# Shaping a minibinder against an Hpt domain

A phenylalanine stands out on this binding site, a hydrophobic ring with two aspartates close by. It belongs to the target, an Hpt domain-containing protein from Flavobacteriaceae, and the design facing it is a helical minibinder of 79 residues.

Target sequence: MTEQPNLEYINQLSGDDMDFKQQFITILKEEFPLEKEVYYDHVENARLKQTADIVHKIKHKFNILGLHNSYEVAVRYEKELLEGRTHSETEFKSILKKVETYLDII

Starting binder: QKTFEEYVREEIEFIKFILQVLFEIVLRIREEDKKSGDEEEARERVRKMIRRFLSFSPEEFREFLREEEREERRRRLSQ

This is the structural model for those sequences.
Amino acid sequence: MTEQPNLEYINQLSGDDMDFKQQFITILKEEFPLEKEVYYDHVENARLKQTADIVHKIKHKFNILGLHNSYEVAVRYEKELLEGRTHSETEFKSILKKVETYLDII
Amino acid sequence: QKTFEEYVREEIEFIKFILQVLFEIVLRIREEDKKSGDEEEARERVRKMIRRFLSFSPEEFREFLREEEREERRRRLSQ
């Protein structure tokens, strides 16, 4: 029922190359918090178009972490924002928390 | 016209494809660095490439591939 973030795709991509795997994970851990801060700033100031732009960037990390249903939520939310609506905001924020927690423990 | 589900599925496959291309480029960077011996420069090149690939739109990726093709051709002509 509930999907969980994981490293299956990253492991599949990197194979035995542990240095590449570590560099990839390090970049995710560095970039995600910054993107999350940008997201909250745009939401707080009701900048819907800029919010859509940062959601577009963040959603790719969901796929990389195996969160395909969450990616679908992000695609829907991005479209809502461009049309002036925010129906998926609460759900998207909960996904951000899940990813944040996961990236902190790996 | 595509359904939402087809659009999402295509976007997921696109990301997988570009990351496979990224891995092949990383392998090439590392082979070049074995010849040069500058491991720290190689790690920085890989880091920058990973960041670039994580931000690609489909159009940006196509432009990247066209640029790579032109550079490969130029290297062959320069021998």

That ring is the target's F20. Each step below mutates the binder and compares the variant with the incumbent, the best design so far. All structures and outcomes come from computation, not from experiment.

## Step 1: I50N

What does I50N, in helix 2, do to the design?

Result: Predicted affinity falls, and the incumbent stays. Binder I50 lies against the target's F20, Q23, F24 and I27, while the variant has no reliable pose. Asparagine is probably too polar for this largely hydrophobic patch.

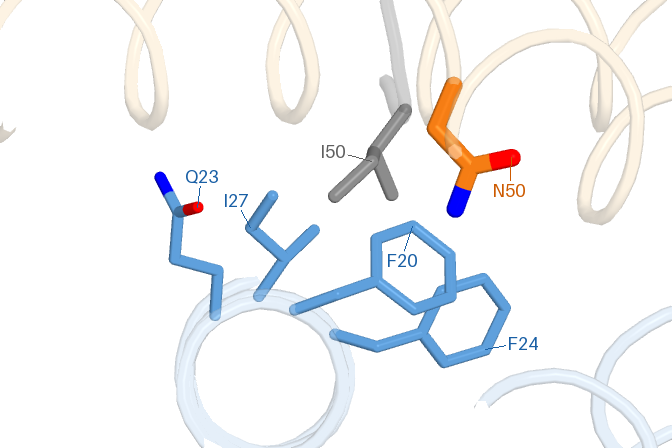
I50N is overlaid on the earlier pose by target F20, Q23, F24 and I27, with the old side chain gray, the new one orange and target residues blue. Dashes in these pictures mark polar contacts in a single prediction; only those that persist from model to model count as bonds in the text.

## Step 2: F4H/R43M/R51L

How does F4H/R43M/R51L, spanning helices 1 and 2, compare?

Result: It comes out far behind in the prediction and is dropped. Binder F4 rests on target E72, V75 and R76, while the two arginines form salt bridges, position 43 with target D19 and position 51 with target E30 and E31. The variant cannot be placed confidently. Removing both positive charges and a hydrophobic ring may be too much, but the effects cannot be separated.

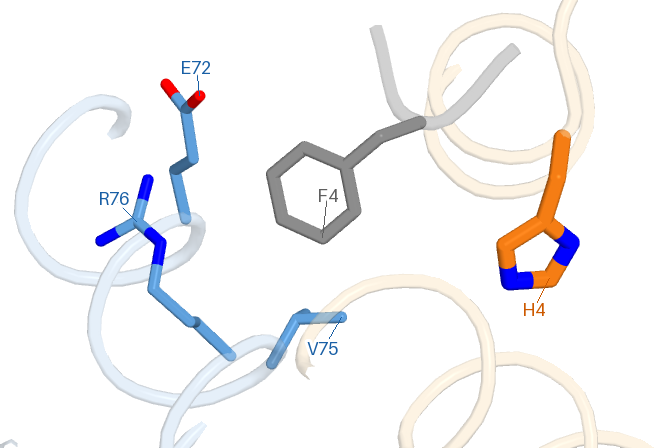
F4H is overlaid on the earlier pose beside target E72, V75 and R76.

## Step 3: K16Y

What follows from K16Y in helix 1?

Result: Predicted affinity is about level, so the incumbent remains. Like the lysine, the tyrosine touches target Y9 and keeps a backbone hydrogen bond with it. It also lies against target H68 and hydrogen-bonds to both that residue and the backbone of target N63. These extra contacts bring no evident advantage.

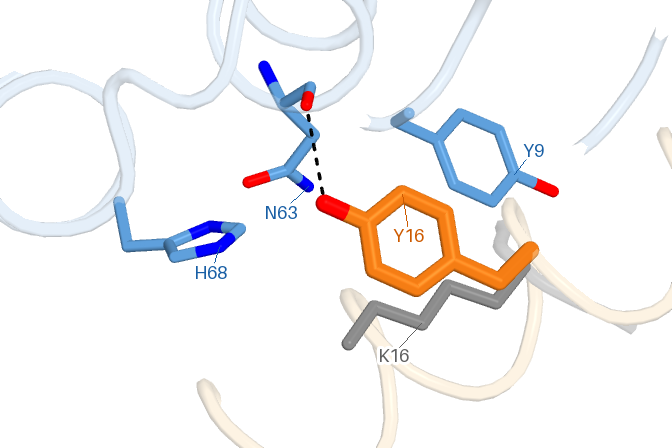
K16Y is shown with target Y9, N63 and H68.

## Step 4: I12Q/F53W

How does the pair I12Q/F53W fare?

Result: The variant comes out behind in the prediction and is set aside. In helix 1, binder I12 sits against target N63, H68 and Y71, whereas binder F53, in helix 2, has no lasting target contact. The new pose is uncertain. The bulkier tryptophan might disturb the binder's own packing, but this pair cannot show which mutation matters.

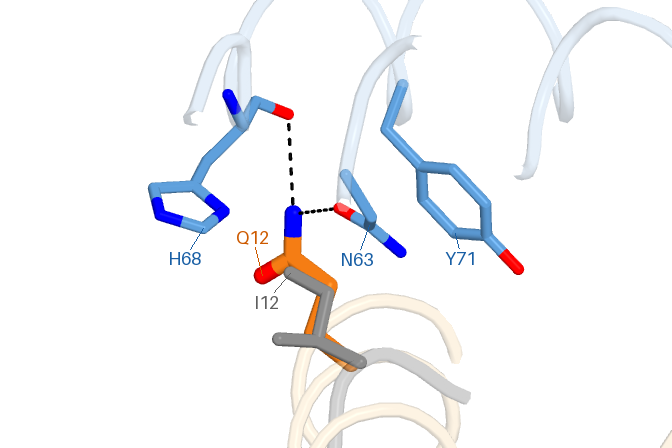
I12Q is shown with target N63, H68 and Y71.

## Step 5: R30F

Where does R30F, in helix 1, leave the design?

Result: Predicted affinity falls sharply, and the incumbent holds. Binder R30 forms salt bridges with the target's D17 and D19. Phenylalanine can make neither, and no dependable pose emerges. This acidic edge of the site appears to need a positive partner.

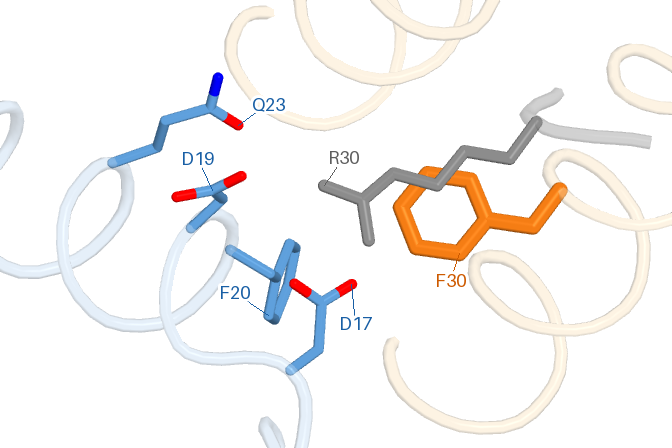
R30F is shown with target D17, D19, F20 and Q23.

## Step 6: Y7E/F23H

What is the effect of Y7E/F23H, both in helix 1?

Result: The prediction is essentially a tie, and neither mutation is kept. Position 7 trades contact with target V75 for a salt bridge to target K79. At position 23, phenylalanine touches target L13, S14 and F20; histidine keeps the last two and hydrogen-bonds to target D17 and the backbone of L13. Binder E5 also ends up near the like-charged target E72, so gains and losses may cancel.

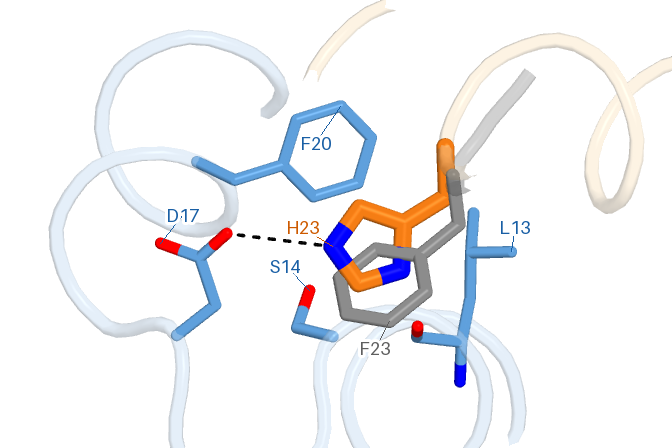
F23H is shown with target L13, S14, D17 and F20.

## Step 7: E11D/R43K

How do the shorter side chains of E11D/R43K compare?

Result: Predicted affinity hardly moves, leaving the incumbent in place. Position 11 keeps its hydrogen bond to target Y71 but no longer packs against it. Position 43 retains a backbone hydrogen bond with target Q23 and loses its salt bridge to target D19. Binder R30 also lets go of that aspartate, and binder Y7 leaves target V75. The bridges to target D19 therefore seem dispensable.

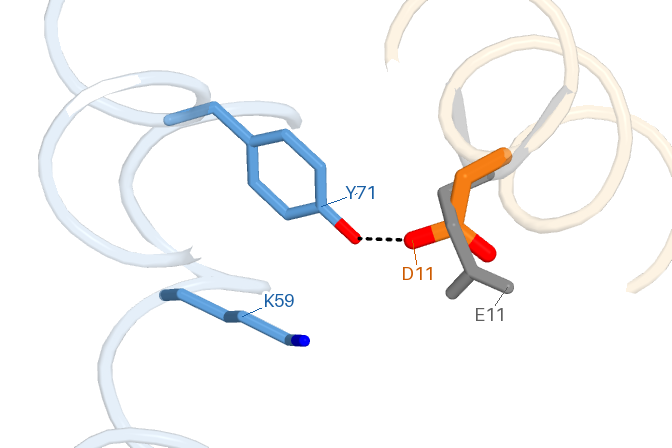
E11D is shown with target K59 and Y71.

## Step 8: L22H

What happens with L22H in helix 1?

Result: It lands far behind in the prediction and is discarded. Binder L22 only grazes target F20 and F24, yet the variant has no trustworthy pose. So light a contact hardly explains the size of the drop. A polar ring may be poorly tolerated beside these phenylalanines, or between the binder's own helices.

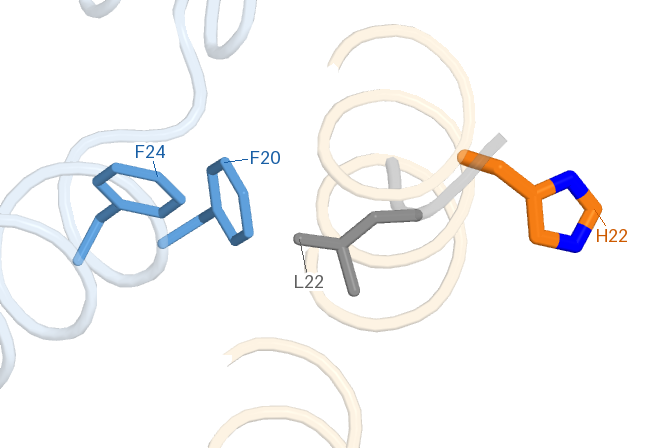
L22H is overlaid on the earlier pose beside target F20 and F24.

## Step 9: F4K/V26L

How does F4K/V26L, in helix 1, turn out?

Result: There is a large fall in predicted affinity, so the incumbent stays. Binder F4 covers target E72, V75 and R76, and binder V26 meets target F20. The variant's placement is unresolved. Lysine may substitute poorly for the ring, or leucine may crowd target F20; either could contribute.

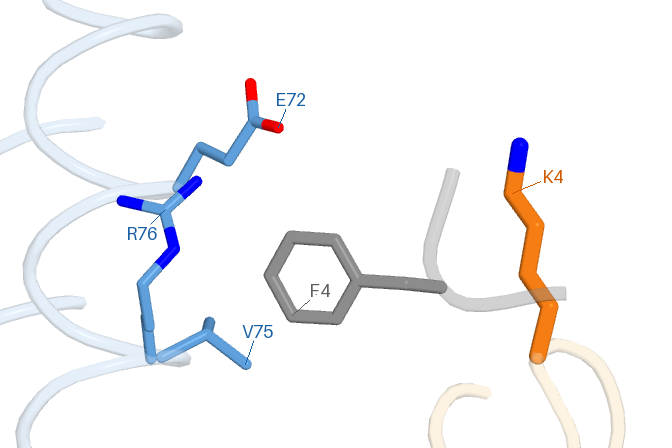
F4K is overlaid on the earlier pose beside target E72, V75 and R76.

## Step 10: K16L/L19M/F23L

What comes of K16L/L19M/F23L, along one face of helix 1?

Result: The trio comes out behind in the prediction and is not kept. In the incumbent, position 16 touches target Y9, position 19 meets target Y9, L13 and I64, and position 23 meets target L13, S14 and F20. The variant has no convincing pose. All three replacements are hydrophobic, suggesting that hydrophobicity alone is not enough here, though no single mutation can be blamed.

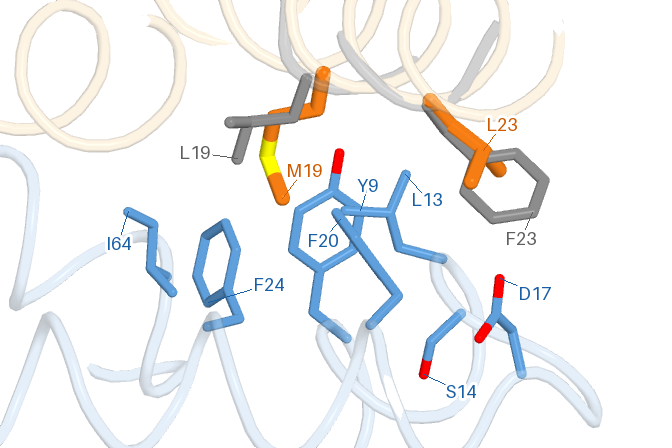
L19M and F23L are overlaid on the earlier pose among target Y9, L13, S14, D17, F20, F24 and I64.

## Step 11: L54Y

How does the design respond to L54Y in helix 2?

Result: Predicted affinity falls, and the mutation is dropped. Binder L54 nestles against target I64, but with tyrosine the pose becomes uncertain. A larger, rigid ring with a hydroxyl probably fits this hydrophobic spot less well.

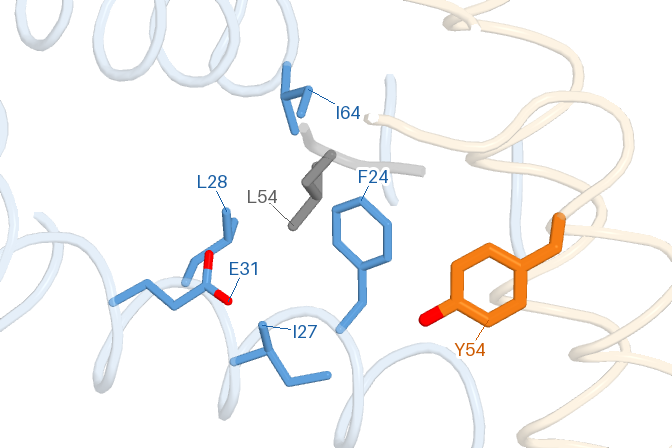
L54Y is overlaid on the earlier pose among target F24, I27, L28, E31 and I64.

## Step 12: I12Q/F23H/F61L

What does I12Q/F23H/F61L, in helices 1 and 3, produce?

Result: It comes out ahead in the prediction and becomes the incumbent. Binder Q12 keeps contact with target N63 and Y71 but not H68. Binder H23 lies against target S14, D17 and F20, hydrogen-bonding to D17 and the backbone of L13, which suits a spot that is partly polar. Position 61 has no consistent target contact before or after. Elsewhere, binder L54 gains contact with target I27, and binder R43 loses its hydrogen bond with target Q23.

I12Q and F23H have each appeared with other partners without a gain, so the credit belongs to the combination.

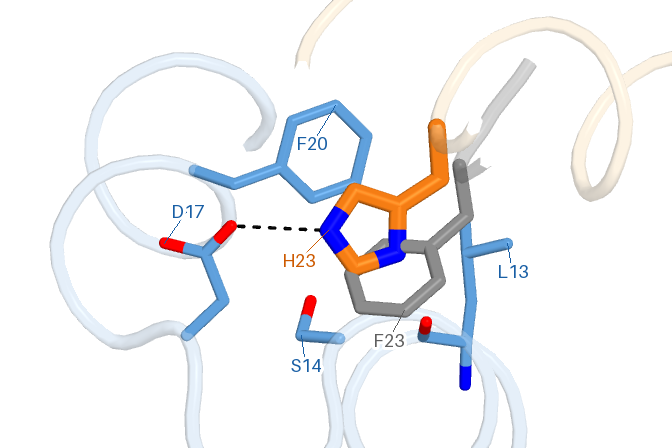
F23H is shown with target L13, S14, D17 and F20.

## Step 13: F4A/R47S

How do the smaller side chains of F4A/R47S fare?

Result: The pair comes out behind in the prediction, and the incumbent holds. Alanine at position 4 only brushes target E72, losing the ring's contacts with target V75 and R76, and binder V8 parts from target Y71 and V75. Position 47 swaps contact with target I27 for a hydrogen bond to target Q23. Despite new contacts from binder Q12 and I15, a loosened start of helix 1 is a plausible cause.

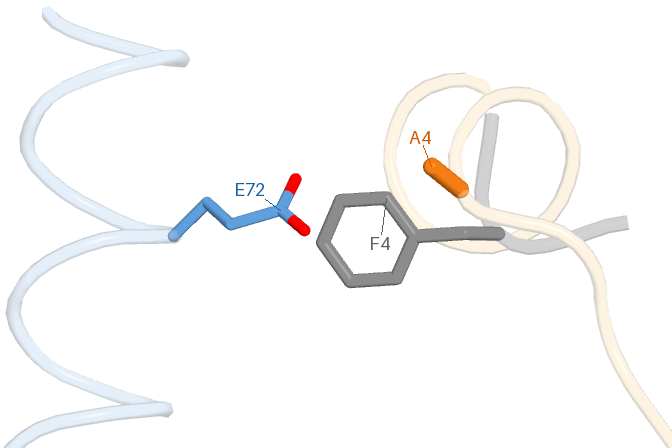
F4A is shown by target E72, with the old binder overlaid on the new pose.

## Step 14: V46T/P58I

What is the outcome of V46T/P58I, in helices 2 and 3?

Result: Predicted affinity rises, and both mutations carry forward. Threonine at position 46 settles against target Q23, which valine scarcely reaches. At position 58, proline touches only target H56; isoleucine adds contact with target H60 and a backbone hydrogen bond with H56. A polar neighbor for the glutamine and fuller cover of the histidines could both help.

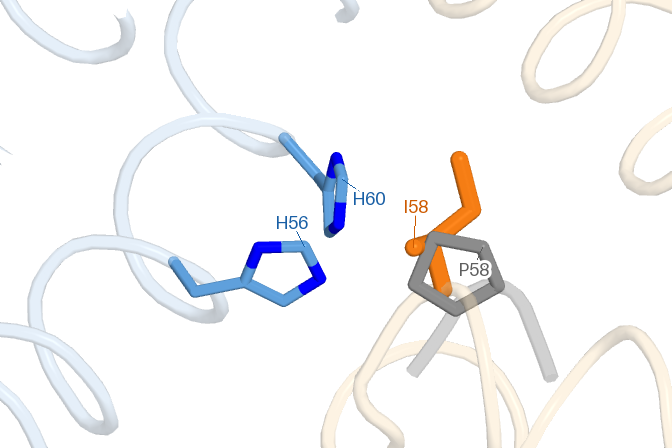
P58I is shown with target H56 and H60.

## Step 15: F56M

What does F56M, in the loop before helix 3, do?

Result: The variant moves ahead in the prediction and takes over as incumbent. Phenylalanine skims target K57 and H60, and methionine skims only H60. Nearby, binder E59 gains a hydrogen bond to target H56 as binder I58 loses its own. These contacts do not explain the gain, though a flexible side chain may let the loop settle differently.

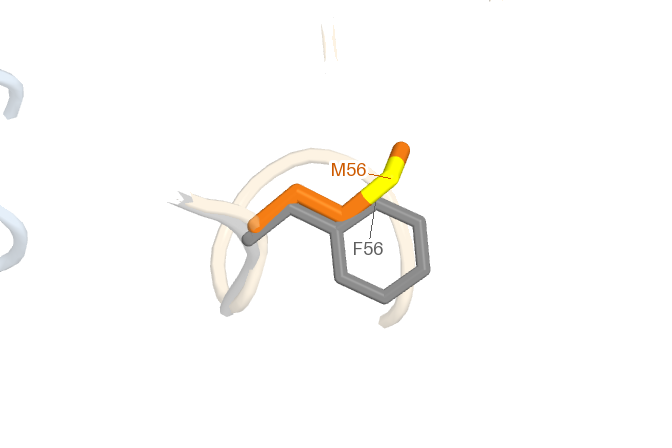
F56M is shown with no target residue close enough to be drawn.

## Step 16: I50M/I58D

How does I50M/I58D compare?

Result: Predicted affinity falls, so neither mutation is retained. Methionine at position 50 meets the same target residues as isoleucine: F20, Q23, F24 and I27. Aspartate at position 58 hydrogen-bonds to target H56 and H60, where isoleucine has a backbone bond with H60. However, binder L22 loses touch with target F20 and F24, and binder L54 with target I27. The new polar bonds may not repay that looser hydrophobic packing.

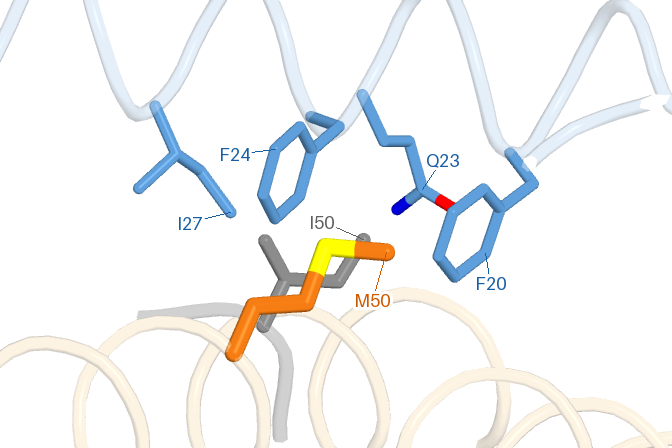
I50M is shown with target F20, Q23, F24 and I27.

## Step 17: R47D

What follows from the charge reversal R47D in helix 2?

Result: It comes out ahead in the prediction and is the new incumbent. The arginine lies against target I27 and forms a salt bridge with target E30, whereas aspartate only just reaches target Q23 and I27. Binder R30 and R43 also lose their bridges to target D19. Meanwhile, binder T46 gains a hydrogen bond to target Q23, and binder F4 gains contact with target E72. Any benefit seems indirect, since the aspartate's own contacts do not account for it.

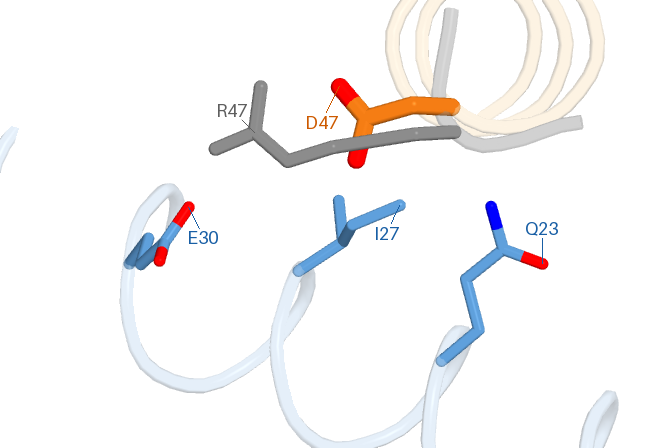
R47D is shown with target Q23, I27 and E30.

## Step 18: R30E

What follows from the charge reversal R30E in helix 1?

Result: Predicted affinity falls steeply, and the incumbent stays. The salt bridge from binder R30 to target D17 disappears, and glutamate finds no stable partner. The pose shifts, with binder F4 leaving target E72 and binder L54 leaving target K61. Together with R30F, this suggests that the positive charge helps hold the binder in position.

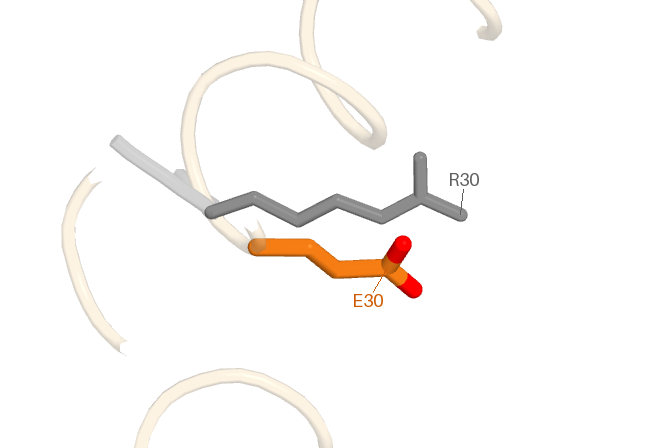
R30E is shown with the old binder overlaid on the new pose and no target residue close enough to be drawn.

## The best design

The design from step 17, carrying I12Q/F23H/V46T/R47D/F56M/P58I/F61L, is the best overall. It comes out far ahead of the start in the prediction, with a confidently modelled interface.

Final binder: QKTFEEYVREEQEFIKFILQVLHEIVLRIREEDKKSGDEEEARERTDKMIRRFLSMSIEELREFLREEEREERRRRLSQ

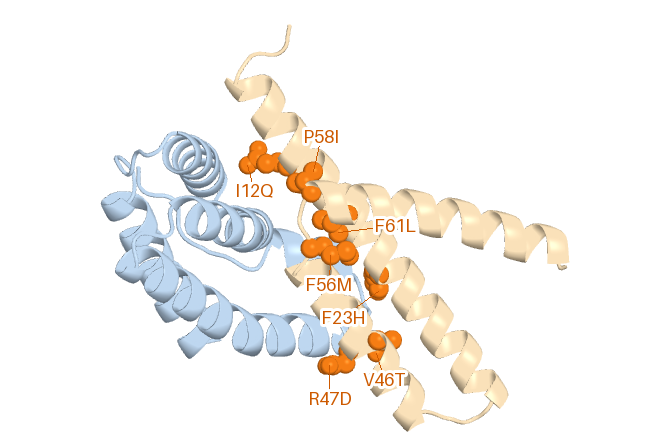
The whole final complex shows the target in pale blue and the binder in pale orange, with side chains that differ from the start as orange spheres.

## What this target wants

The predictions favor a hydrophobic center of aliphatic side chains. Binder L19, V26, I50 and L54 together cover the target's Y9, L13, F20, F24, I27, L28 and I64, and leucine at position 22 matters despite its light contact. At the start of helix 1, binder F4 and V8 cover target V75. Every variant lacking that ring falls behind, although each has other mutations too.

Around this center, the predictions favor specific polar partners, most clearly arginine at position 30 facing target D17. The best design also pairs binder H23 with target D17, Q12 with target N63, T46 with target Q23, and R51 with target E30 and E31, while binder I58 covers target H56 and H60. These choices are not tested singly. Aspartate at position 47 and methionine at 56 each help alone, apparently indirectly.

The changes to avoid are asparagine at binder position 50, histidine at 22, tyrosine at 54 and loss of the positive charge at 30. Added hydrogen bonds or salt bridges do not by themselves promise higher predicted affinity, particularly when hydrophobic packing is lost along the way.